# Mutating an antibody Fv against an inhibitor I9 domain-containing protein

Our target is an inhibitor I9 domain-containing protein from Ustilaginomycotina: MAEHKPYMVIFKDGTPQSAIEEQKTKVQQAGGTIKQTFDSSIMKGFAATLPDSFAQELTTASVGGKHEHIEYVEPDSEVKTV

We start from this Fv, with VH and VL each numbered sequentially: VH: EVQLVESGGGLVQPKGSLKLSCAASGFTFIKYGMNWVRQAPGKGLEWVARISHKFLNYVTYYADSVKDRFTISRDDSQSMLYLQMNNLKTEDTAMYYCVRGIYGYWGQGTSVTVSS VL: DIQMTQSPASLSASVGETVTITCRASGNIGNWLAWFQQKQGKSPQLLVYNANNLADGVPSRFSGSGSGTQYSLKINSLQPEDFGSYYCQHNGSPMLTFGGGTKLEIK

Co-folded model of the target and the binder:
């Protein structure tokens, strides 16, 4: 769908699990779908399909380390299913 | 401090091969997708290749101009990005930059000259 | 694939002038557009991301605008340090695309 595209959302080290779950809920409330969760000691994040406008909102908030929890958001054309 | 240091450039004949390296430091390398971007002398920027991080299974992407001749790879244990360049052509002559992510940091570049 | 057409290819202007550089995309890129500055002998540096957001440390005399297929970088009150080359980049997919660049010379 042109209005929903795959994105990666990667969190800063030490981000509480509750903040990660809150962000996943926001994604789902915006009409996105969580496709894969990254939950390793060296990287926490998720791949999701998101509306472009929501992905850009997150990116705008994150560039330069400005977001409290999100390290970066990037487009990706491959999203793996959970 | 984020640093990306390219190496392995040089003079090579057409149809030859060359392998570029990029040593990364100052950040958790395994968390990031990585790119090569090149710039021919006096010309603009041209994206060459991208490799995703481990958690997206190292998916690779290539510009049409280099597909089937160039191979991007990475070694997360050494924080190294590579570009294997085969069957080189004179139009591959450029400064090659290592680039983190889509906005991120650029290295200083390594020069490749393909000439008989 | 998205193609980016950047204009002008070169531009001369005096300190204090205002200049505008444009990029046209071959299809809608949904504001996934960045602007980079490259000074002679240096690597490119990010100026603007998501079409209209200034990167940290970039002076407010720079601004980005546009939507859909047409985007612009405006530099108000040119300073001597603004001399160099400027590139737009589409980054709405893993396969990045750059415009052809604009060389800005200060008279």
């Amino acid at each position: 769908m042109a209005e929903h595209k795959p994105y990666m959302v990667i969190f800063k080290d030490g981000t509480p699990q509750s903040a990660i779950e809150e962000q996943k809920t926001k994604v789902q409330q915006a009409g996105g779908t969580i496709k894969q969760t990254f939950d390793s000691s060296i990287m926490k994040g998720f791949a999701a399909t998101l509306p472009d406008s929501f992905a850009q909102e997150l990116t705008t908030a994150s560039v330069g380390g400005k977001h409290e929890h999100i390290e970066y958001v990037e487009p990706d054309s491959e999203v793996k299913t959970v | 401090e984020v640093q990306l240091v390219e190496s392995g450039g040089g003079l090579v004949q057409p149809k030859g091969s060359l392998k570029l390296s990029c040593a990364a430091s100052g950040f958790t390398f395994i968390k990031y997708g990585m790119n090569w971007v090149r710039q021919a002398p006096g010309k603009g920027l041209e994206w060459v290749a991208r490799i995703s991080h481990k958690f997206l299974n190292y998916v690779t992407y290539y510009a049409d101009s280099v597909k089937d001749r160039f191979t991007i790879s990475r070694d997360d244990s050494q924080s190294m990005l590579y570009l294997q360049m085969n069957n080189l052509k004179t139009e591959d002559t450029a400064m090659y930059y290592c680039v983190r992510g889509i906005y991120g940091y650029w290295g200083q570049g390594t020069s490749v000259t393909v000439s008989s | 694939d998205i193609q980016m057409t950047q204009s002008p290819a070169s531009l001369s202007a005096s300190v204090g002038e205002t200049v505008t550089i444009t990029c046209r995309a071959s299809g809608n890129i949904g504001n996934w557009l960045a602007w980079f500055q490259q000074k002679q002998g240096k690597s490119p540096q990010l100026l603007v991301y998501n079409a209209n957001n200034l990167a940290d440390g970039v002076p407010s005399r720079f601004s980005g605008s546009g939507s859909g297929t047409q985007y612009s970088l405006k530099i108000n009150s040119l300073q001597p340090e603004d001399f160099g080359s400027y590139y737009c980049q589409h980054n709405g997919s893993p396969m990045l695309t750059f415009g052809g660049g604009t060389k800005l010379e200060i008279k």

Every structure and every effect on binding here comes from computation, not experiment.

## VH Phe55 to Gln, VL Trp32 to Lys, VL Asn50 to Tyr

Let's begin with two aromatic rings and an amide. VH Phe55 rests on target Phe38, Ser40, Ile42 and Met43. VL Trp32 lies against target Tyr7, Pro75 and a helix, where VL Asn50 hydrogen-bonds to target Gln56 and Thr60.

Predicted binding strength for this candidate is far lower than for the start. No reliable pose emerges, though losing both rings plausibly costs much of the packing.

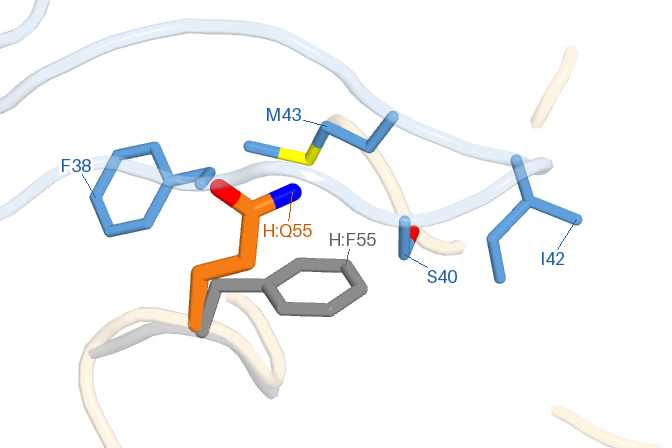
VH Phe55 to Gln, laid onto the earlier pose, with the old side chain gray, the new one orange, and target Phe38, Ser40, Ile42 and Met43 blue. Only one of the repeated predictions is pictured each time, with dashes for its possible hydrogen bonds; only those that persist from model to model count as bonds in the text.

## VL Asn31 to Tyr, Asn50 to Ser, Asn91 to Glu

Of these asparagines, only VL Asn50 hydrogen-bonds to the target. VL Asn31 just brushes target Gln56, and VL Asn91 grazes target Pro75.

Relative to the start, the mutations are predicted to disfavor complex formation. The pose is uncertain, but serine may be too short to keep both helix bonds.

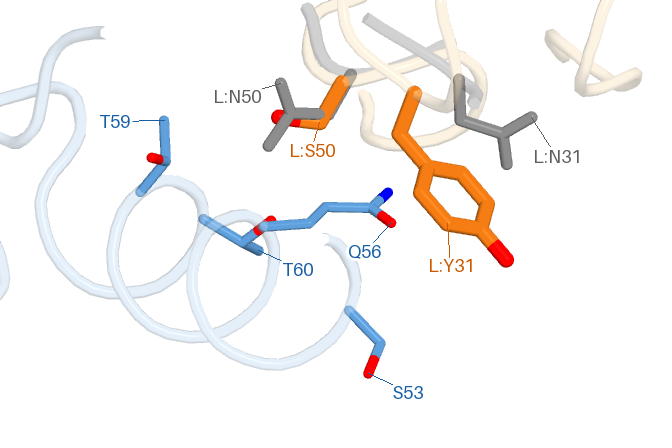
VL Asn50 to Ser and Asn31 to Tyr, with target Gln56 and Thr60.

## VH Ile102 to Arg, VL Tyr49 to Arg, VL Asn91 to Asp

Now we add charges. VH Ile102 meets target Glu74, VL Tyr49 covers target Thr60 and Val63, and VL Asn91 hardly participates.

In the model, this makes a poorer binder than the start. Without a trustworthy pose, we can only suspect that charges fit badly where neutral side chains were packed.

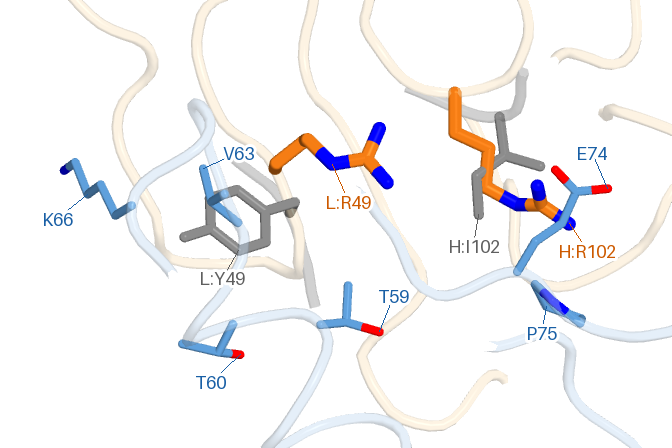
VH Ile102 to Arg and VL Tyr49 to Arg, with target Thr60, Val63 and Glu74.

## VH Ile30 to Trp, VH Arg50 to His, VL Pro94 to Trp

VH Ile30 touches target Ile42, VH Arg50 forms a salt bridge with target Glu74, and VL Pro94 sits against target Asp76 and Ser77.

The calculation places this candidate far below the start. Its pose is unresolved, so crowding by the tryptophans and a lost salt bridge remain guesses.

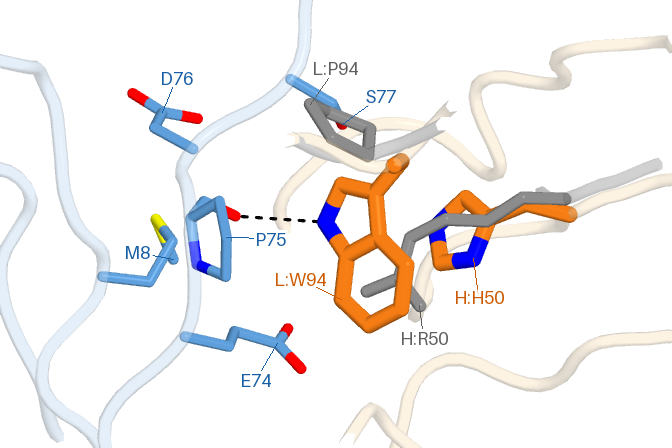
VL Pro94 to Trp and VH Arg50 to His, with target Glu74, Asp76 and Ser77.

## VH Leu56 to Arg, VH Ile102 to Val, VL Asn91 to Thr

Look at what surrounds VH Leu56: target Met8, Phe38 and Asp76. VH Ile102 contacts target Glu74 through packing and a backbone hydrogen bond, while VL Asn91 grazes target Pro75.

Predicted binding strength is higher than for the start, making this the best design so far. VH Arg56 keeps contact with target Phe38, hydrogen-bonds to Gln36 and forms a salt bridge with Asp76. The other two positions gain no contacts. Arginine's long stem and charged tip probably suit this mixed patch, although the three mutations share the credit.

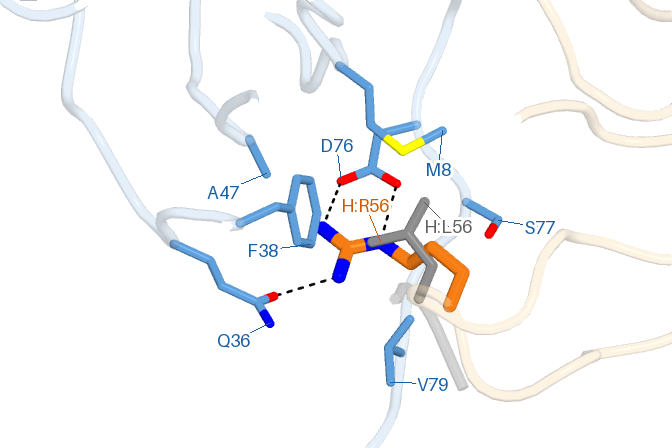
VH Leu56 to Arg, with target Gln36, Phe38 and Asp76.

## VH Lys31 to Leu, VL Asn50 to Ser, VL Asp56 to Gln

VH Lys31 pairs with target Asp13 and Glu71 and bonds to the Phe11 backbone. VL Asn50 holds target Gln56 and Thr60, and VL Asp56 skims target Gly64 and Lys66.

Relative to the best design so far, these mutations are expected to disfavor complex formation. Leucine lies on target Ile10 and Met43, serine bonds only to target Gln56, and glutamine finds no lasting partner. The added packing probably cannot repay the lost polar contacts.

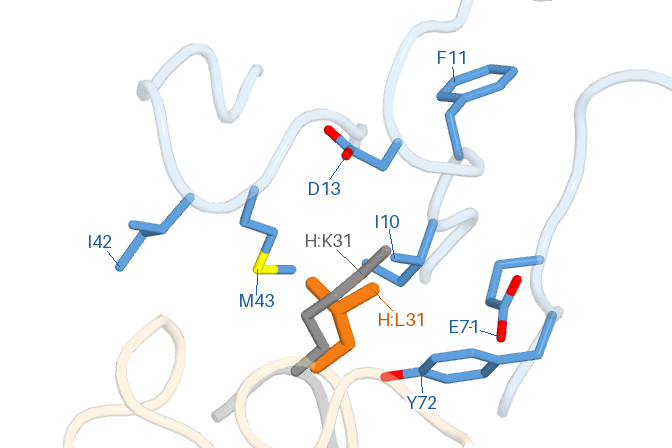
VH Lys31 to Leu, with target Ile10, Asp13 and Glu71.

## VH Tyr32 to Phe

Here we remove just a hydroxyl, which hydrogen-bonds to target Glu71.

The model makes this a better binder than the best design so far, and we keep it. The ring still rests on target Glu71 and Tyr72. Elsewhere, VH Thr28 gains a bond to target Asp13, while VH Tyr61 loses one to target Ser77. Perhaps the hydroxyl's bond did not repay the cost of shedding water.

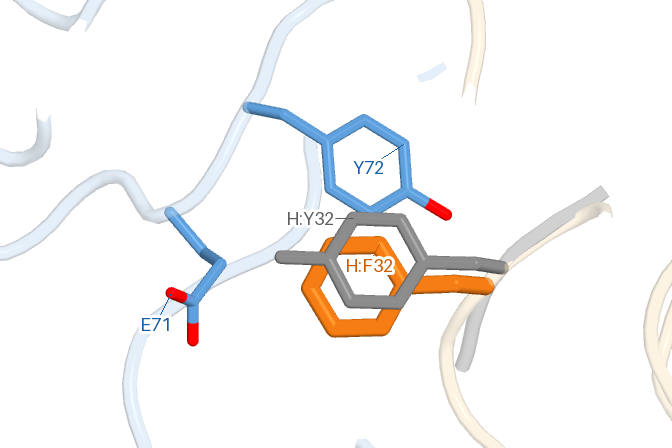
VH Tyr32 to Phe, with target Glu71 and Tyr72.

## VL Tyr49 to Val, Ala55 to Leu, Pro94 to Arg

VL Tyr49 bonds to target Thr60 and Lys66 and covers Val63. VL Ala55 has no steady partner, and VL Pro94 touches target Ser77.

The calculation places this candidate above the best design so far, so all three mutations stay. Valine and leucine both meet target Val63, arginine stays against target Ser77, and VL Trp32 picks up target Asp52. Nonpolar packing around target Val63 may help offset tyrosine's lost bonds.

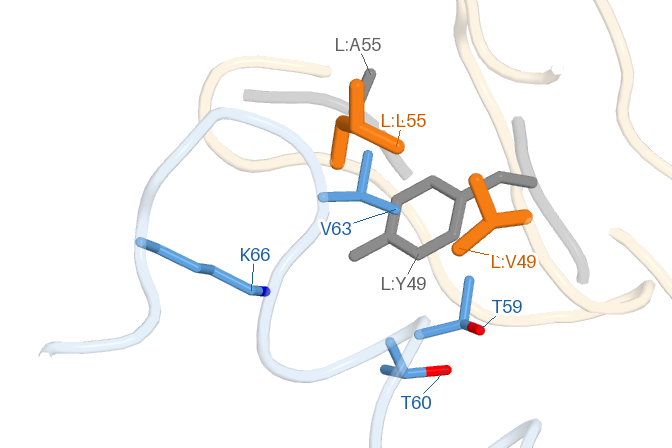
VL Tyr49 to Val and Ala55 to Leu, with target Thr60, Val63 and Lys66.

## VH Arg56 to Tyr, VH Tyr103 to Thr, VL Asn31 to Tyr

Remember that VH Arg56 links target Gln36 and Asp76. VH Tyr103 lies across target Thr59 and Val63, and VL Asn31 brushes target Gln56.

Predicted binding strength is far lower than for the best design so far. VH Tyr56 trades the salt bridge for a hydrogen bond and loses target Gln36, while VH Thr103 makes no lasting contact. Those losses likely outweigh VL Tyr31 settling against target Gln56.

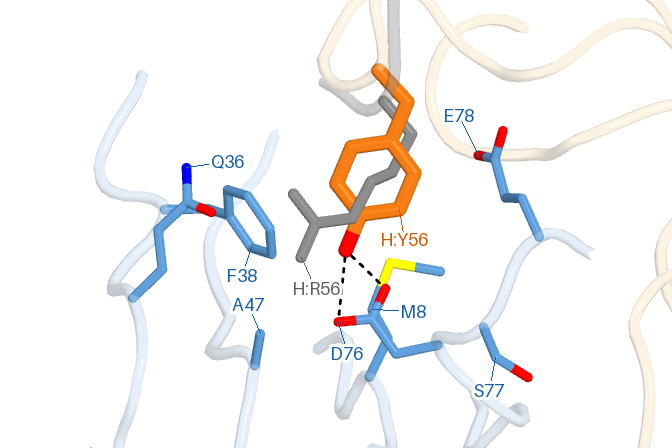
VH Arg56 to Tyr, with target Gln36, Phe38 and Asp76.

## VH Ile30 to Leu

What about swapping isomers where VH Ile30 touches target Ile42?

The mutation is predicted to leave complex formation about the same, and the best design so far keeps isoleucine. Leucine touches the same residue, suggesting that either branching pattern fits.

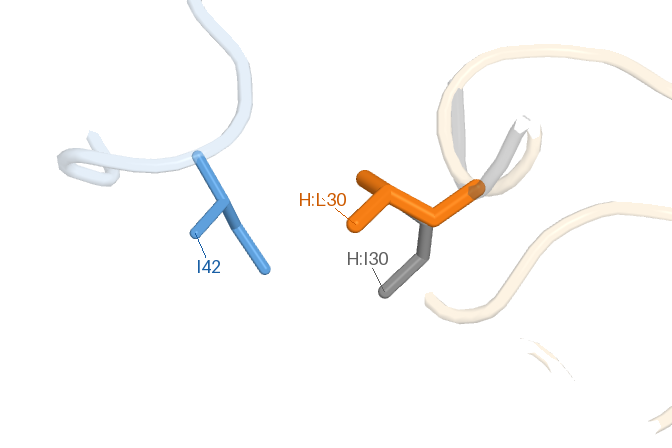
VH Ile30 to Leu, with target Ile42.

## VH Phe55 to Tyr, VH Tyr103 to Pro, VL Thr91 to Val

We return to VH Phe55 on the patch around target Phe38, and VH Tyr103 on target Thr59 and Val63. VL Thr91 scarcely reaches target Pro75.

The model makes this a far poorer binder than the best design so far. VH Tyr55 bonds to target Ser40 but leaves Ile42, proline has no steady contact, and valine remains marginal. VH Arg50 also loses its salt bridge. Proline may both remove packing and distort its loop.

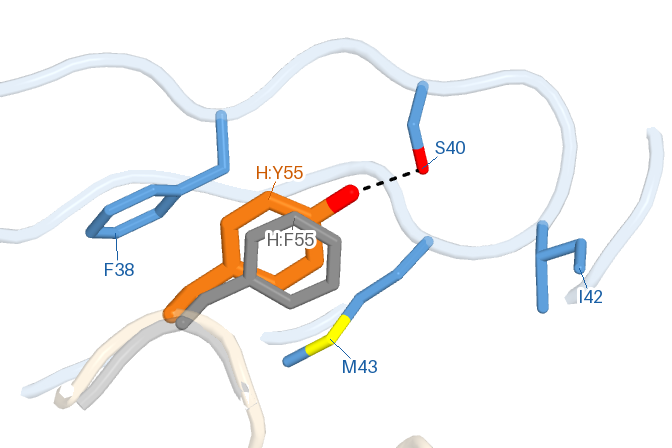
VH Phe55 to Tyr, with target Phe38, Ser40, Ile42 and Met43.

## VH Ser52 to Glu, VL Gly30 to Asn, VL Met95 to Leu

Of these three, only VL Gly30 has a steady contact, a backbone hydrogen bond to target Gln56.

The calculation places this candidate above the best design so far, and we carry it forward. VL Asn30 keeps that bond and adds one to target Asp52. VL Leu95 reaches target Val79, and VH Tyr61 settles on target Val79 and Thr81, while VH Glu52 remains unengaged. The gain plausibly comes from widening the interface.

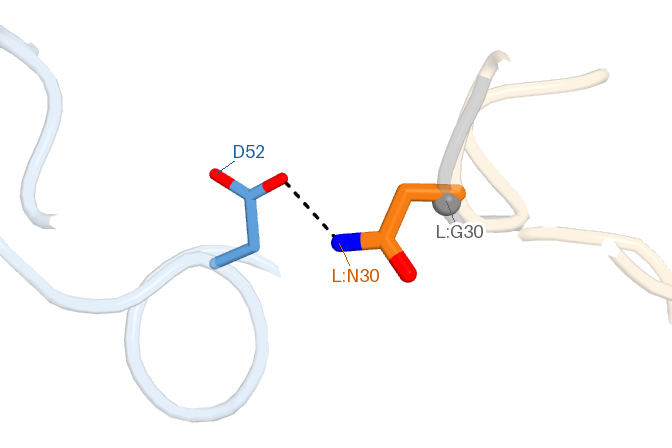
VL Gly30 to Asn, with target Asp52.

## VH Glu52 to Asp, VH Arg56 to Leu, VL Arg94 to Pro

Here the unengaged VH Glu52 shortens and two arginines revert. VH Arg56 holds target Gln36 and Asp76, and VL Arg94 bonds to the target backbone at Pro75 and Ser77.

Relative to the best design so far, this is predicted to disfavor complex formation. Aspartate gains a bond to target Ser77, but leucine and proline offer only packing, and VH Arg50 loses target Glu74. The missing polar contacts are the likely cost.

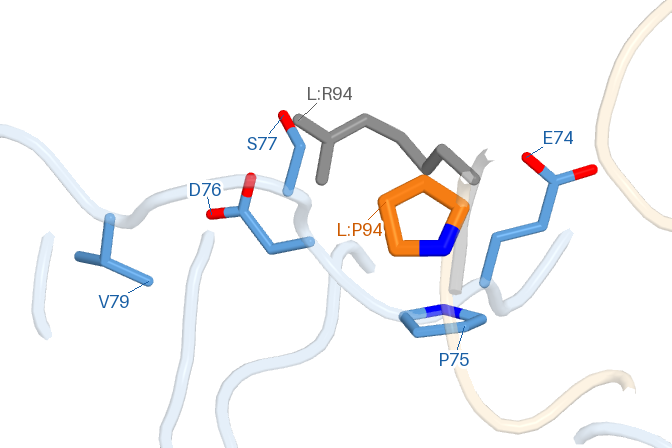
VL Arg94 to Pro, with target Pro75 and Ser77.

## VH Phe32 to Tyr, Arg56 to Met, Tyr103 to Met

VH Phe32 rests on target Glu71 and Tyr72, VH Arg56 pairs with target Asp76, and VH Tyr103 covers target Thr59 and Val63.

The model makes this a poorer binder than the best design so far. The bond to target Glu71 returns, but VH Met56 touches only target Met8, and VH Met103 just grazes target Thr59. Methionine apparently replaces neither the charge nor the ring.

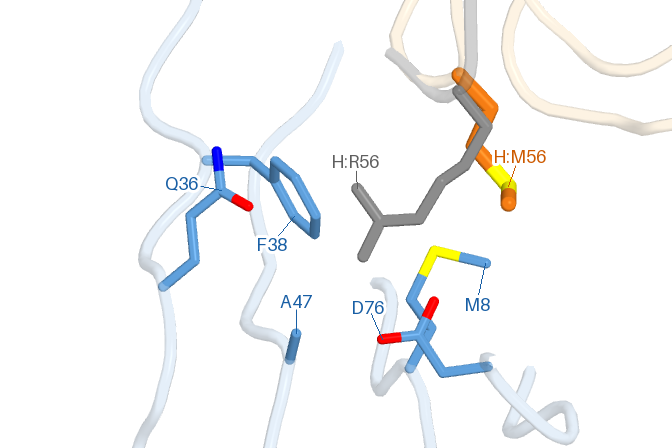
VH Arg56 to Met, with target Met8, Gln36 and Asp76.

## VH Ile30 to Val, VH His53 to Tyr, VL Val49 to Tyr

VH Ile30 touches target Ile42, VH His53 lies on target Met8 and bonds to Tyr72, and VL Val49 meets target Val63.

The calculation places this candidate below the best design so far. VH Val30 keeps its contact and VL Tyr49 recovers its old bonds, but VH Tyr53 exchanges histidine's partners for target Met43. Nearby, VH Phe55 loses target Ser40 and Ile42, suggesting that the larger ring unsettles their shared loop.

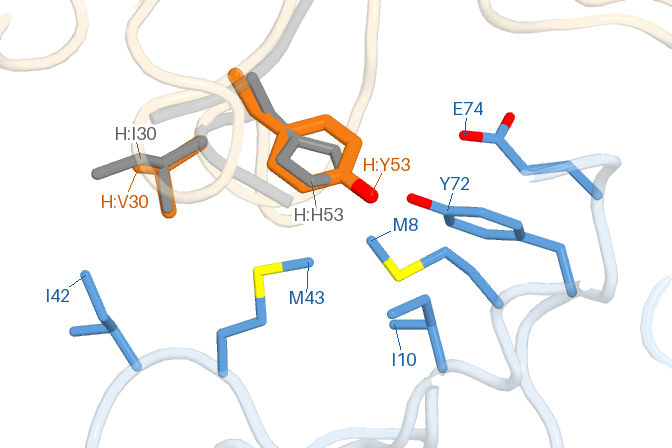
VH His53 to Tyr and Ile30 to Val, with target Met8, Ile42, Met43 and Tyr72.

## What this target wants

The best design overall carries VH Phe32, Glu52, Arg56 and Val102, with VL Asn30, Val49, Leu55, Thr91, Arg94 and Leu95. It has a confidently modelled interface and is predicted to bind far better than the start: VH: EVQLVESGGGLVQPKGSLKLSCAASGFTFIKFGMNWVRQAPGKGLEWVARIEHKFRNYVTYYADSVKDRFTISRDDSQSMLYLQMNNLKTEDTAMYYCVRGVYGYWGQGTSVTVSS VL: DIQMTQSPASLSASVGETVTITCRASGNINNWLAWFQQKQGKSPQLLVVNANNLLDGVPSRFSGSGSGTQYSLKINSLQPEDFGSYYCQHTGSRLLTFGGGTKLEIK

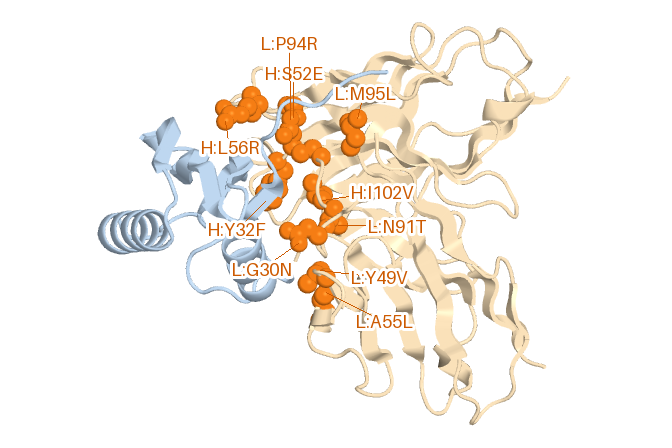
The final complex, with the target pale blue, the binder pale orange and mutated side chains as orange spheres.

Most mutations came in groups, so the role of each is largely inferred. The predictions favor positive charges facing the target's acids: VH Lys31 at Asp13 and Glu71, VH Arg50 at Glu74, and VH Arg56 at Asp76. They favor rings for packing at VH Phe32, Phe55 and Tyr103 and at VL Trp32. Around these, they favor hydrogen bonds from VL Asn30, Asn50 and Arg94, and aliphatic side chains against target Ile42, Val63 and Val79.

They argue against removing those charges or rings, shortening VL Asn50 or enlarging VH His53. And an extra hydrogen bond need not help: at VH position 32, the predictions prefer the ring without its hydroxyl.